Biochemist: The target is a serine protease from Actinomadura, possibly just one domain of it: MRISRARARLFAGLMGMAAVACALPAHAEAQEKPVGVYLLTVTPDHGFAVTKRLRCRPDGGTHHAASRACDQLEAADGEIGRIPEQTGMCTLEMAPVRISAEGTWRGRPRHFARDYPNRCLAVRDTGGILFR

The starting minibinder is: MSKEDKEALEKFKAKNIKAIANSFFKYYKKYKSKISGSIKDVFKEFLEALTEFFLKNKGKEITDKDIDKLAEDFFKEKYGQ

Predicted structure:
Amino acid sequence: MRISRARARLFAGLMGMAAVACALPAHAEAQEKPVGVYLLTVTPDHGFAVTKRLRCRPDGGTHHAASRACDQLEAADGEIGRIPEQTGMCTLEMAPVRISAEGTWRGRPRHFARDYPNRCLAVRDTGGILFR
Amino acid sequence: MSKEDKEALEKFKAKNIKAIANSFFKYYKKYKSKISGSIKDVFKEFLEALTEFFLKNKGKEITDKDIDKLAEDFFKEKYGQ
Repeated sequence: MRISRARARLFAGLMGMAAVACALPAHAEAQEKPVGVYLLTVTPDHGFAVTKRLRCRPDGGTHHAASRACDQLEAADGEIGRIPEQTGMCTLEMAPVRISAEGTWRGRPRHFARDYPNRCLAVRDTGGILFR
Repeated sequence: MSKEDKEALEKFKAKNIKAIANSFFKYYKKYKSKISGSIKDVFKEFLEALTEFFLKNKGKEITDKDIDKLAEDFFKEKYGQ
């Protein structure tokens, strides 16, 4: 015997029909969308650019320290220029690099690009993690 | 230069890496069209000027502003009109 369609699935049998309607299936769990997605690029003046992918919430991608990088971005509303600089020592090397990022944070575009006299200063100026 | 002076100079450089590198790089970019040598060779010459400046001013506080002026004067003298 075949009663019904989706709506009536709850009434598969006995004549005590009212109770069965309460057995609706649980909702499928909503699929989470990342809060942020970035392509992070380090381009030395002499050499090839290297790009890493960063995904935030859930944290992942090809970045070696995605969780810590995403913590810094979250505190800065996804704006790399607002991440506080990391204190500490660099070397006095003159080997210019460009660092850049393209991405989105909470649906808004995010862009960053800056030239530095060396990689150590580039890394520190952006919080010590993103471009390491 | 004495052993003492060498140690003090290296401490000074380590303490001021950001100011030294950023000021040099700022003025290097400004004069880049007039520079035919490599940035590393120009930086080596600048570090010689920095060493002279440090030795002349032992015992004085050297600020970021002093380092920036030194870099500006170095490029003006070498590549300016």

Structural biologist: All the structures and binding outcomes here are computed predictions, not experimental measurements.

Biochemist: The first trial changes the binder's lysine 13 to arginine and leucine 47 to lysine. What happens?

Structural biologist: The pair comes out behind in the prediction. In helix 1, Arg13 rests against the target's Leu92, as the lysine does. In helix 2, Leu47 grazes that same residue, whereas Lys47 makes no lasting contact. A charge near this hydrophobic side chain may be unwelcome, but the two effects can't be separated.

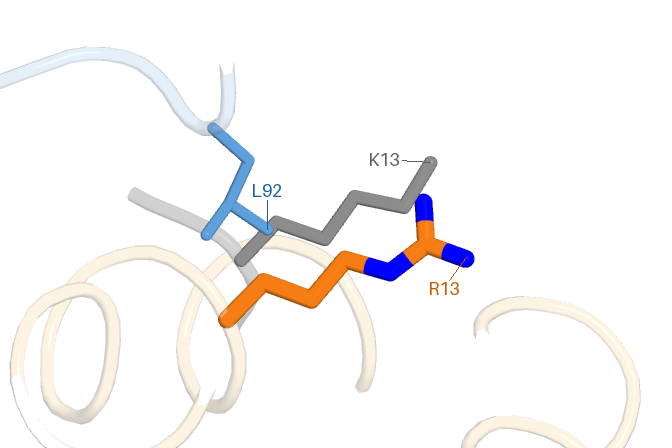
Lysine 13 to arginine beside target Leu92, with the old side chain gray, the new one orange and target residues blue. Throughout, dashed lines are the polar contacts of just the one model drawn; some don't hold up in repeat predictions, and the text doesn't count them.

Biochemist: Back on the starting design, what about phenylalanine 24 to isoleucine with phenylalanine 25 to leucine?

Structural biologist: The modelled interface deteriorates sharply, and the binder can't be placed reliably. Originally, Phe24 meets the target's Met94, while Phe25 spreads over its Pro96, Asp115, Tyr116 and Pro117. Smaller aliphatic side chains probably can't cover that surface, though either substitution could be responsible.

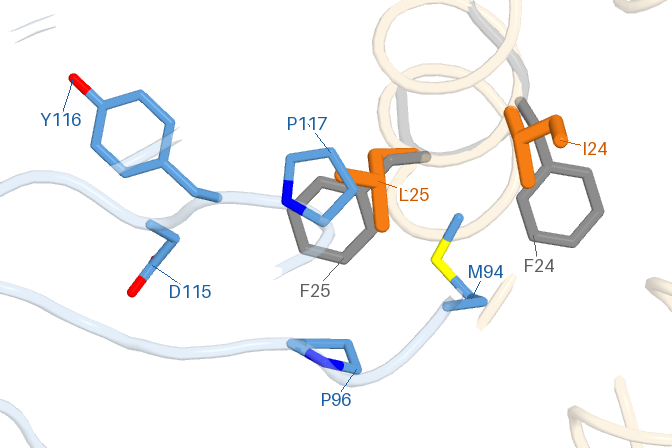
Phenylalanine 24 to isoleucine and phenylalanine 25 to leucine, overlaid on the earlier pose by target Met94, Pro96 and Pro117.

Biochemist: And phenylalanine 43 to tryptophan?

Structural biologist: That is strongly disfavored by the calculation. Phe43, in helix 2, lies against the target's Leu92 and Met94. Trp43 hydrogen-bonds to the Leu92 backbone and touches Met94 and Pro117. Meanwhile, the binder's Ile17 leaves target Cys90 and Thr91 for Leu121, and its Lys18 trades Leu121 for Asp125. In this design, the larger ring seems to shift the binder's seating.

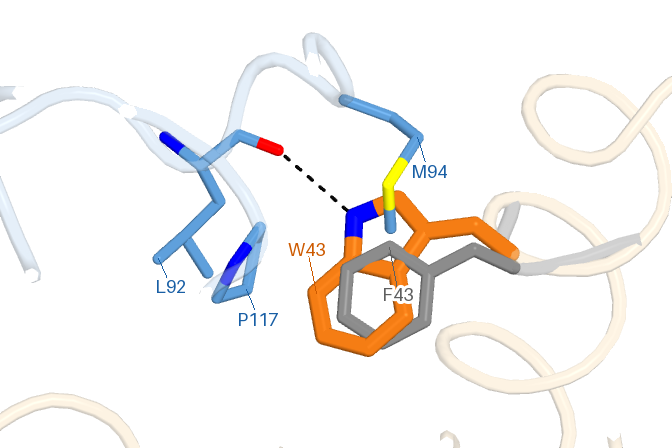
Phenylalanine 43 to tryptophan near target Leu92, Met94 and Pro117, with the old binder overlaid on the new pose.

Biochemist: How does leucine 47 to valine fare?

Structural biologist: It is predicted to bind much worse. The faint contact with target Leu92 disappears, and the binder's Ile17 replaces its Lys18 against target Leu121. That hardly explains so large a loss. Leu47 may support the binder's own fold, and valine is less suited to helices.

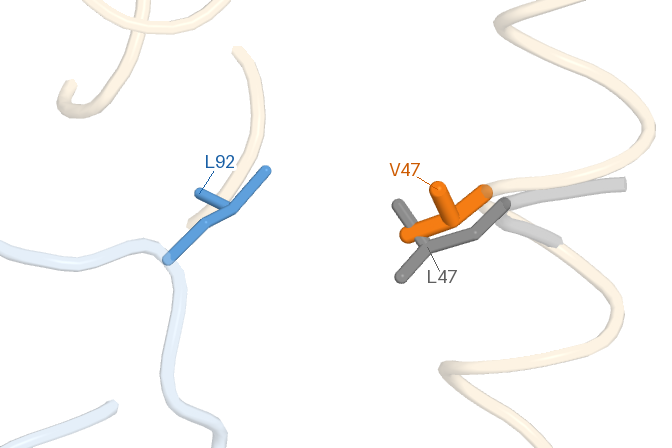
Leucine 47 to valine near target Leu92.

Biochemist: What of lysine 18 to arginine together with phenylalanine 25 to tyrosine?

Structural biologist: The predicted effect is negative. Lys18, in helix 1, forms a salt bridge with the target's Glu85 and leans on its Leu121. Arg18 keeps both and adds a bridge to Asp125. Tyr25 retains target Pro96, Tyr116 and Pro117 but exchanges Asp115 for Met94. These contacts don't reveal which substitution costs more.

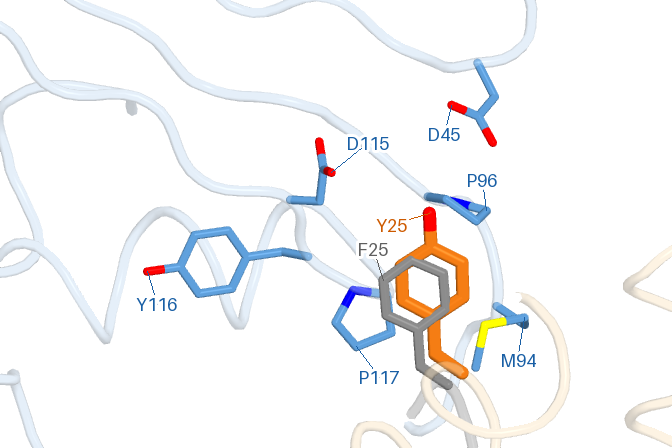
Phenylalanine 25 to tyrosine among target Met94, Pro96, Asp115, Tyr116 and Pro117.

Biochemist: Suppose we change lysine 13 to tyrosine and phenylalanine 25 to isoleucine.

Structural biologist: The variant falls far behind in the prediction, with no trustworthy binding arrangement. It alters both Lys13's contact with target Leu92 and Phe25's broad contact around the target's prolines. I suspect the missing ring, but this pair can't establish that.

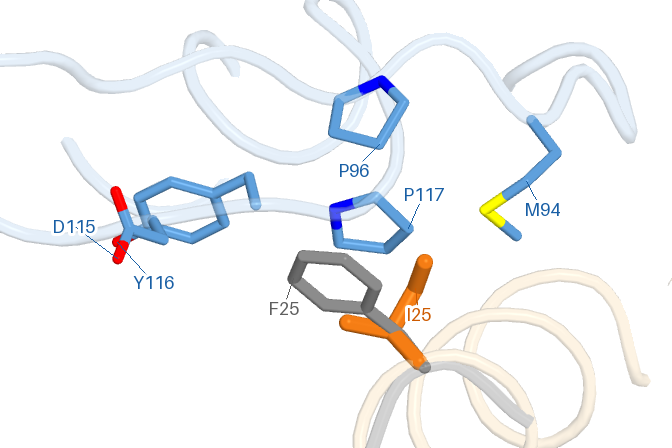
Phenylalanine 25 to isoleucine, overlaid on the earlier pose near target Pro96, Tyr116 and Pro117.

Biochemist: Then what does phenylalanine 25 to valine do alone?

Structural biologist: The calculation disfavors it heavily, and again the binder's placement is uncertain. This isolates position 25. A flat aromatic ring stacks well against proline, and valine is presumably too short to span the target's Pro96 and Pro117.

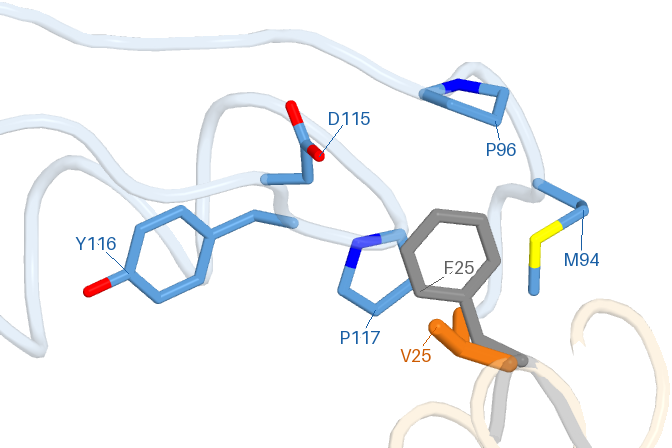
Phenylalanine 25 to valine, overlaid on the earlier pose near target Pro96, Tyr116 and Pro117.

Biochemist: How about phenylalanine 43 to leucine?

Structural biologist: Predicted binding is much worse. Leu43 only skims the target's Leu92 and Met94. The binder's Leu47 settles against Leu92, but its Lys13 loses that residue and its Ile39 loses target Pro96. Leucine apparently leaves too much space unfilled.

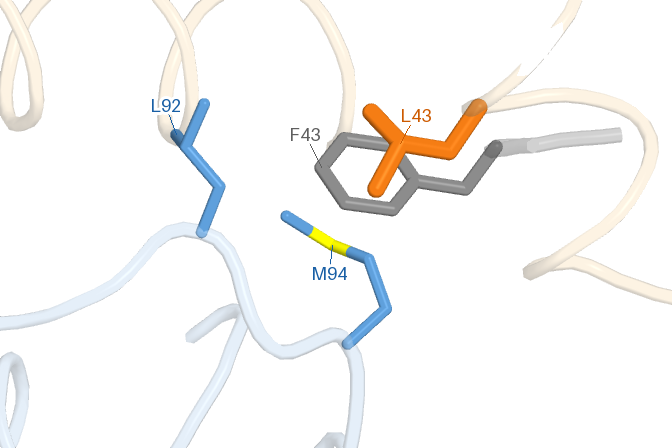
Phenylalanine 43 to leucine beside target Leu92 and Met94.

Biochemist: And lysine 40 to isoleucine?

Structural biologist: The predicted effect is strongly negative. Both side chains at this helix 2 position merely brush the target's Met94, so the contacts offer no explanation.

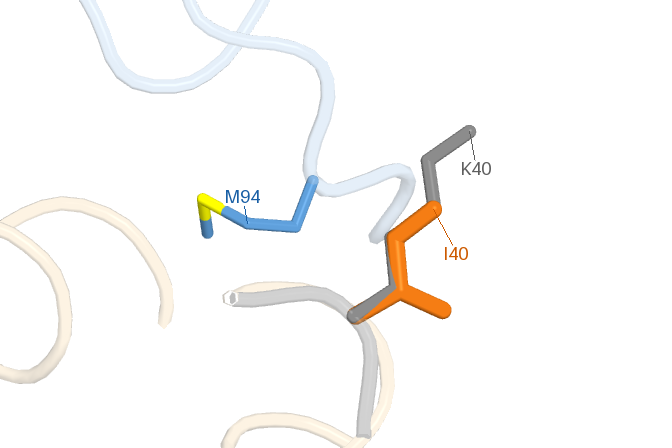
Lysine 40 to isoleucine near target Met94.

Biochemist: What comes of isoleucine 39 to valine with phenylalanine 43 to valine?

Structural biologist: The modelled interface deteriorates badly, leaving no dependable pose. In the starting design, Ile39 covers the target's Met94 and Pro96, and Phe43 its Leu92 and Met94. Shortening both likely strips helix 2 of its hydrophobic grip.

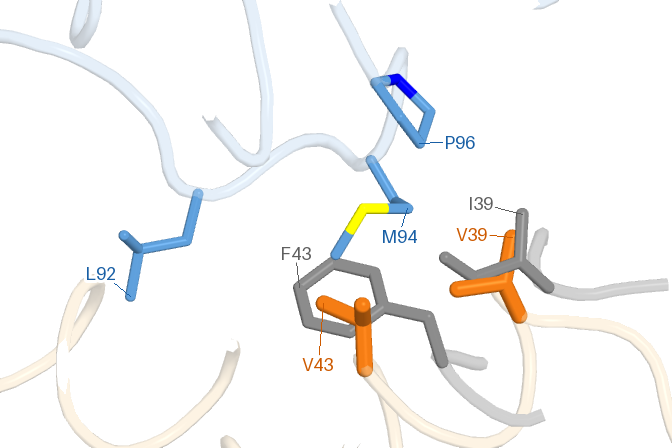
Isoleucine 39 to valine and phenylalanine 43 to valine by target Leu92, Met94 and Pro96.

Biochemist: What about isoleucine 17 to serine?

Structural biologist: It comes out about level in the prediction, so the starting design remains the best design so far. Ile17, in helix 1, lies along the target's Cys90, Thr91 and Leu92. Ser17 keeps the Leu92 contact and hydrogen-bonds to the Cys90 backbone. That bond may offset the lost packing, since exposed loop backbone can accept a polar partner.

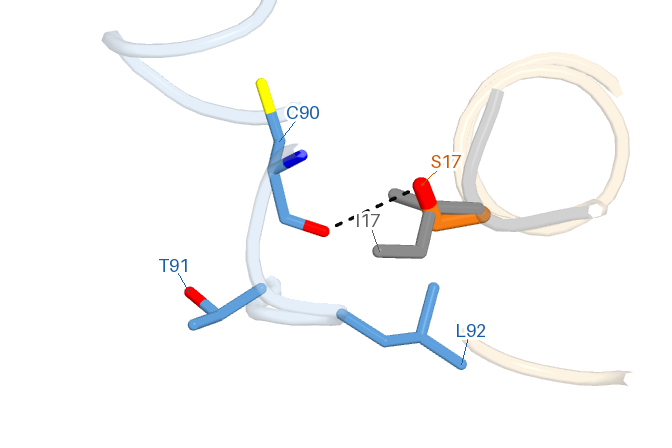
Isoleucine 17 to serine beside target Cys90, Thr91 and Leu92.

Biochemist: And lysine 18 to isoleucine?

Structural biologist: It is predicted to bind far worse, and its position on the target is unresolved. Lysine offers a hydrocarbon stem to the target's Leu121 and a positive tip to its Glu85. Isoleucine can't form that salt bridge, which may be the problem.

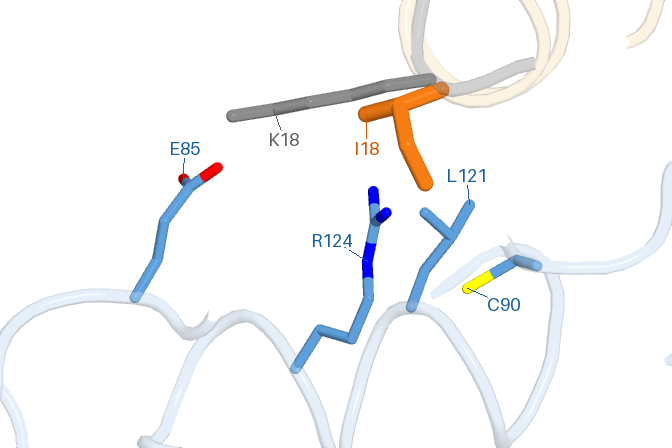
Lysine 18 to isoleucine, overlaid on the earlier pose near target Glu85 and Leu121.

Biochemist: What if we change lysine 18 to glycine?

Structural biologist: The calculation strongly disfavors that too. Gly18 has only glancing contact with the target's Leu121 and Arg124, and the Glu85 bridge is gone. Glycine may also loosen the helix.

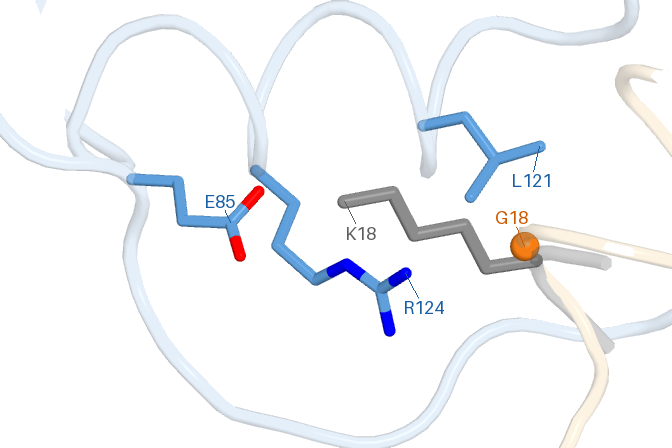
Lysine 18 to glycine near target Glu85, Leu121 and Arg124.

Biochemist: How does asparagine 22 to methionine do?

Structural biologist: The modelled interface improves, making this the best design so far. Asn22, in helix 1, scarcely reaches the target's Pro117 and Leu121, whereas Met22 nestles against its Tyr116 and Pro117. A longer, flexible, nonpolar side chain plausibly suits those rings better. The binder's Lys18 also gains a salt bridge to target Asp125, and its Lys40 now rests on target Met94.

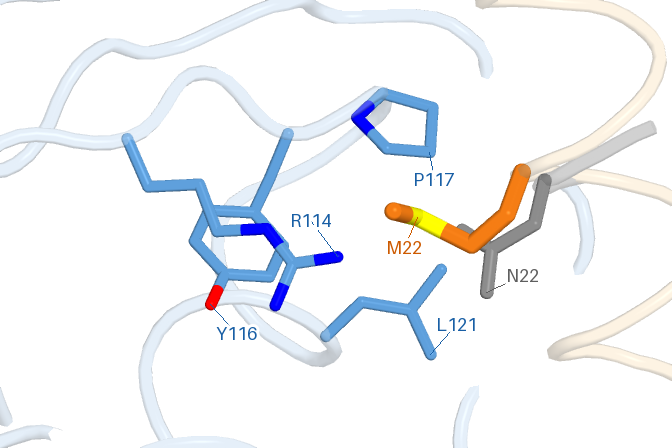
Asparagine 22 to methionine beside target Tyr116, Pro117 and Leu121.

Biochemist: Keeping Met22, what does alanine 21 to leucine do?

Structural biologist: It comes out ahead in the prediction and is carried forward. Ala21 contacts only the target's Pro117, while Leu21 also reaches its Leu92 and Leu121. It seems to fill a hydrophobic gap between them, outweighing the loss of the binder's Lys40 contact with target Met94.

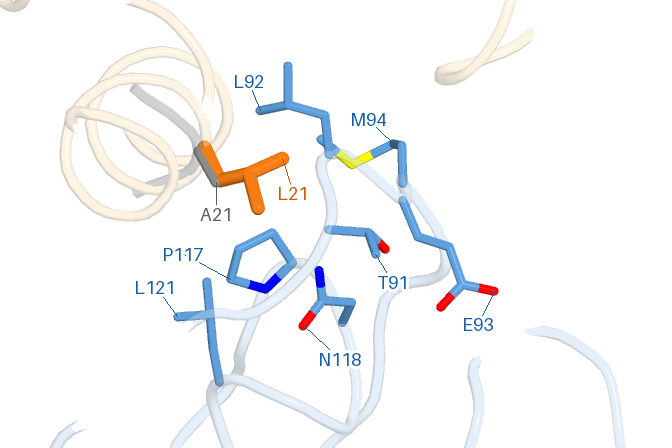
Alanine 21 to leucine among target Leu92, Pro117 and Leu121.

Biochemist: With Leu21 and Met22 in place, what about lysine 18 to phenylalanine?

Structural biologist: The design drops far behind in the prediction. Phe18 still touches the target's Leu121 but gives up the salt bridges to Glu85 and Asp125. Together with isoleucine and glycine, this suggests that the positive charge matters and that hydrophobic contact can't replace it.

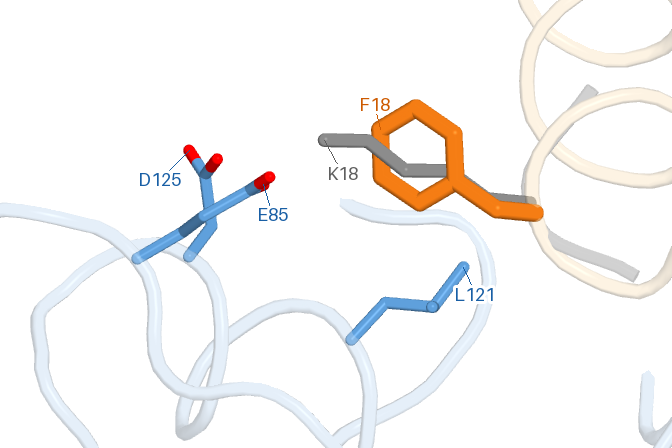
Lysine 18 to phenylalanine near target Glu85, Leu121 and Asp125.

Biochemist: On that same Leu21 and Met22 design, what about isoleucine 17 to threonine with phenylalanine 43 to tryptophan?

Structural biologist: The pair is favored by the calculation, and both are kept. Thr17 retains the target's Cys90, Thr91 and Leu92, and Trp43 lies against its Leu92 and Met94, as phenylalanine does. Unchanged partners don't explain the gain, and neither substitution can be credited alone. Tryptophan is strongly disfavored in the starting design, so its effect may depend on the residues at 17, 21 and 22.

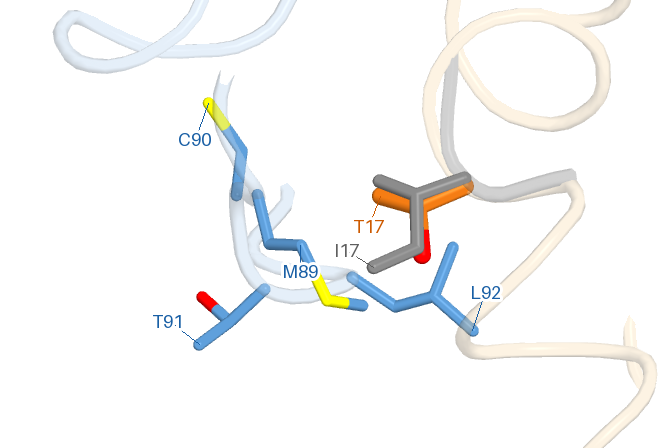
Isoleucine 17 to threonine beside target Cys90, Thr91 and Leu92.

Biochemist: Which design is best overall?

Structural biologist: The one with Thr17, Leu21, Met22 and Trp43. It is predicted to bind far better than the start, with a confidently modelled interface: MSKEDKEALEKFKAKNTKAILMSFFKYYKKYKSKISGSIKDVWKEFLEALTEFFLKNKGKEITDKDIDKLAEDFFKEKYGQ

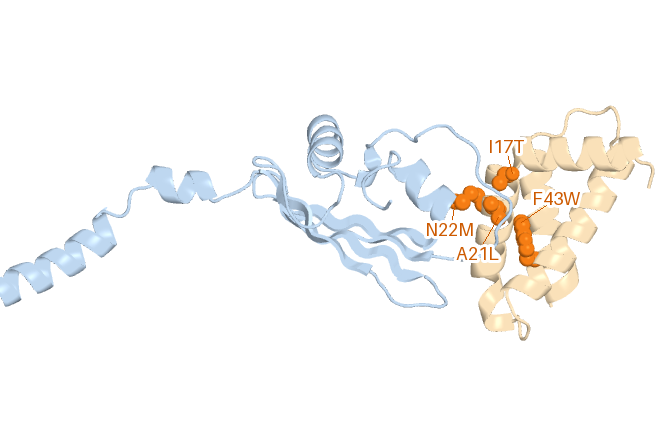
The final complex, with the target pale blue, the binder pale orange and side chains that differ from the start as orange spheres.

Biochemist: So what does this target want from a binder?

Structural biologist: The predictions favor broad hydrophobic coverage of its Leu92, Met94, Pro96, Pro117 and Leu121, with a positive charge alongside. On binder helix 1, that means Phe25 across the prolines, Phe24 against Met94, and Ile20 and Lys13 against Leu92. Leu21 and Met22 add nonpolar reach, both ending up against Pro117 and Leu121. Lys18 supplies the charge for the target's Glu85 and Asp125, while position 17 tolerates a small polar residue beside the target's loop.

On binder helix 2, they favor Ile39 against Met94 and an aromatic ring at 43 over Leu92 and Met94, with tryptophan favored only in the final combination. They argue against shrinking the rings at 25 or 43, removing the charge at 18, and assuming that Lys40 and Leu47 are free to change just because they hardly contact the target.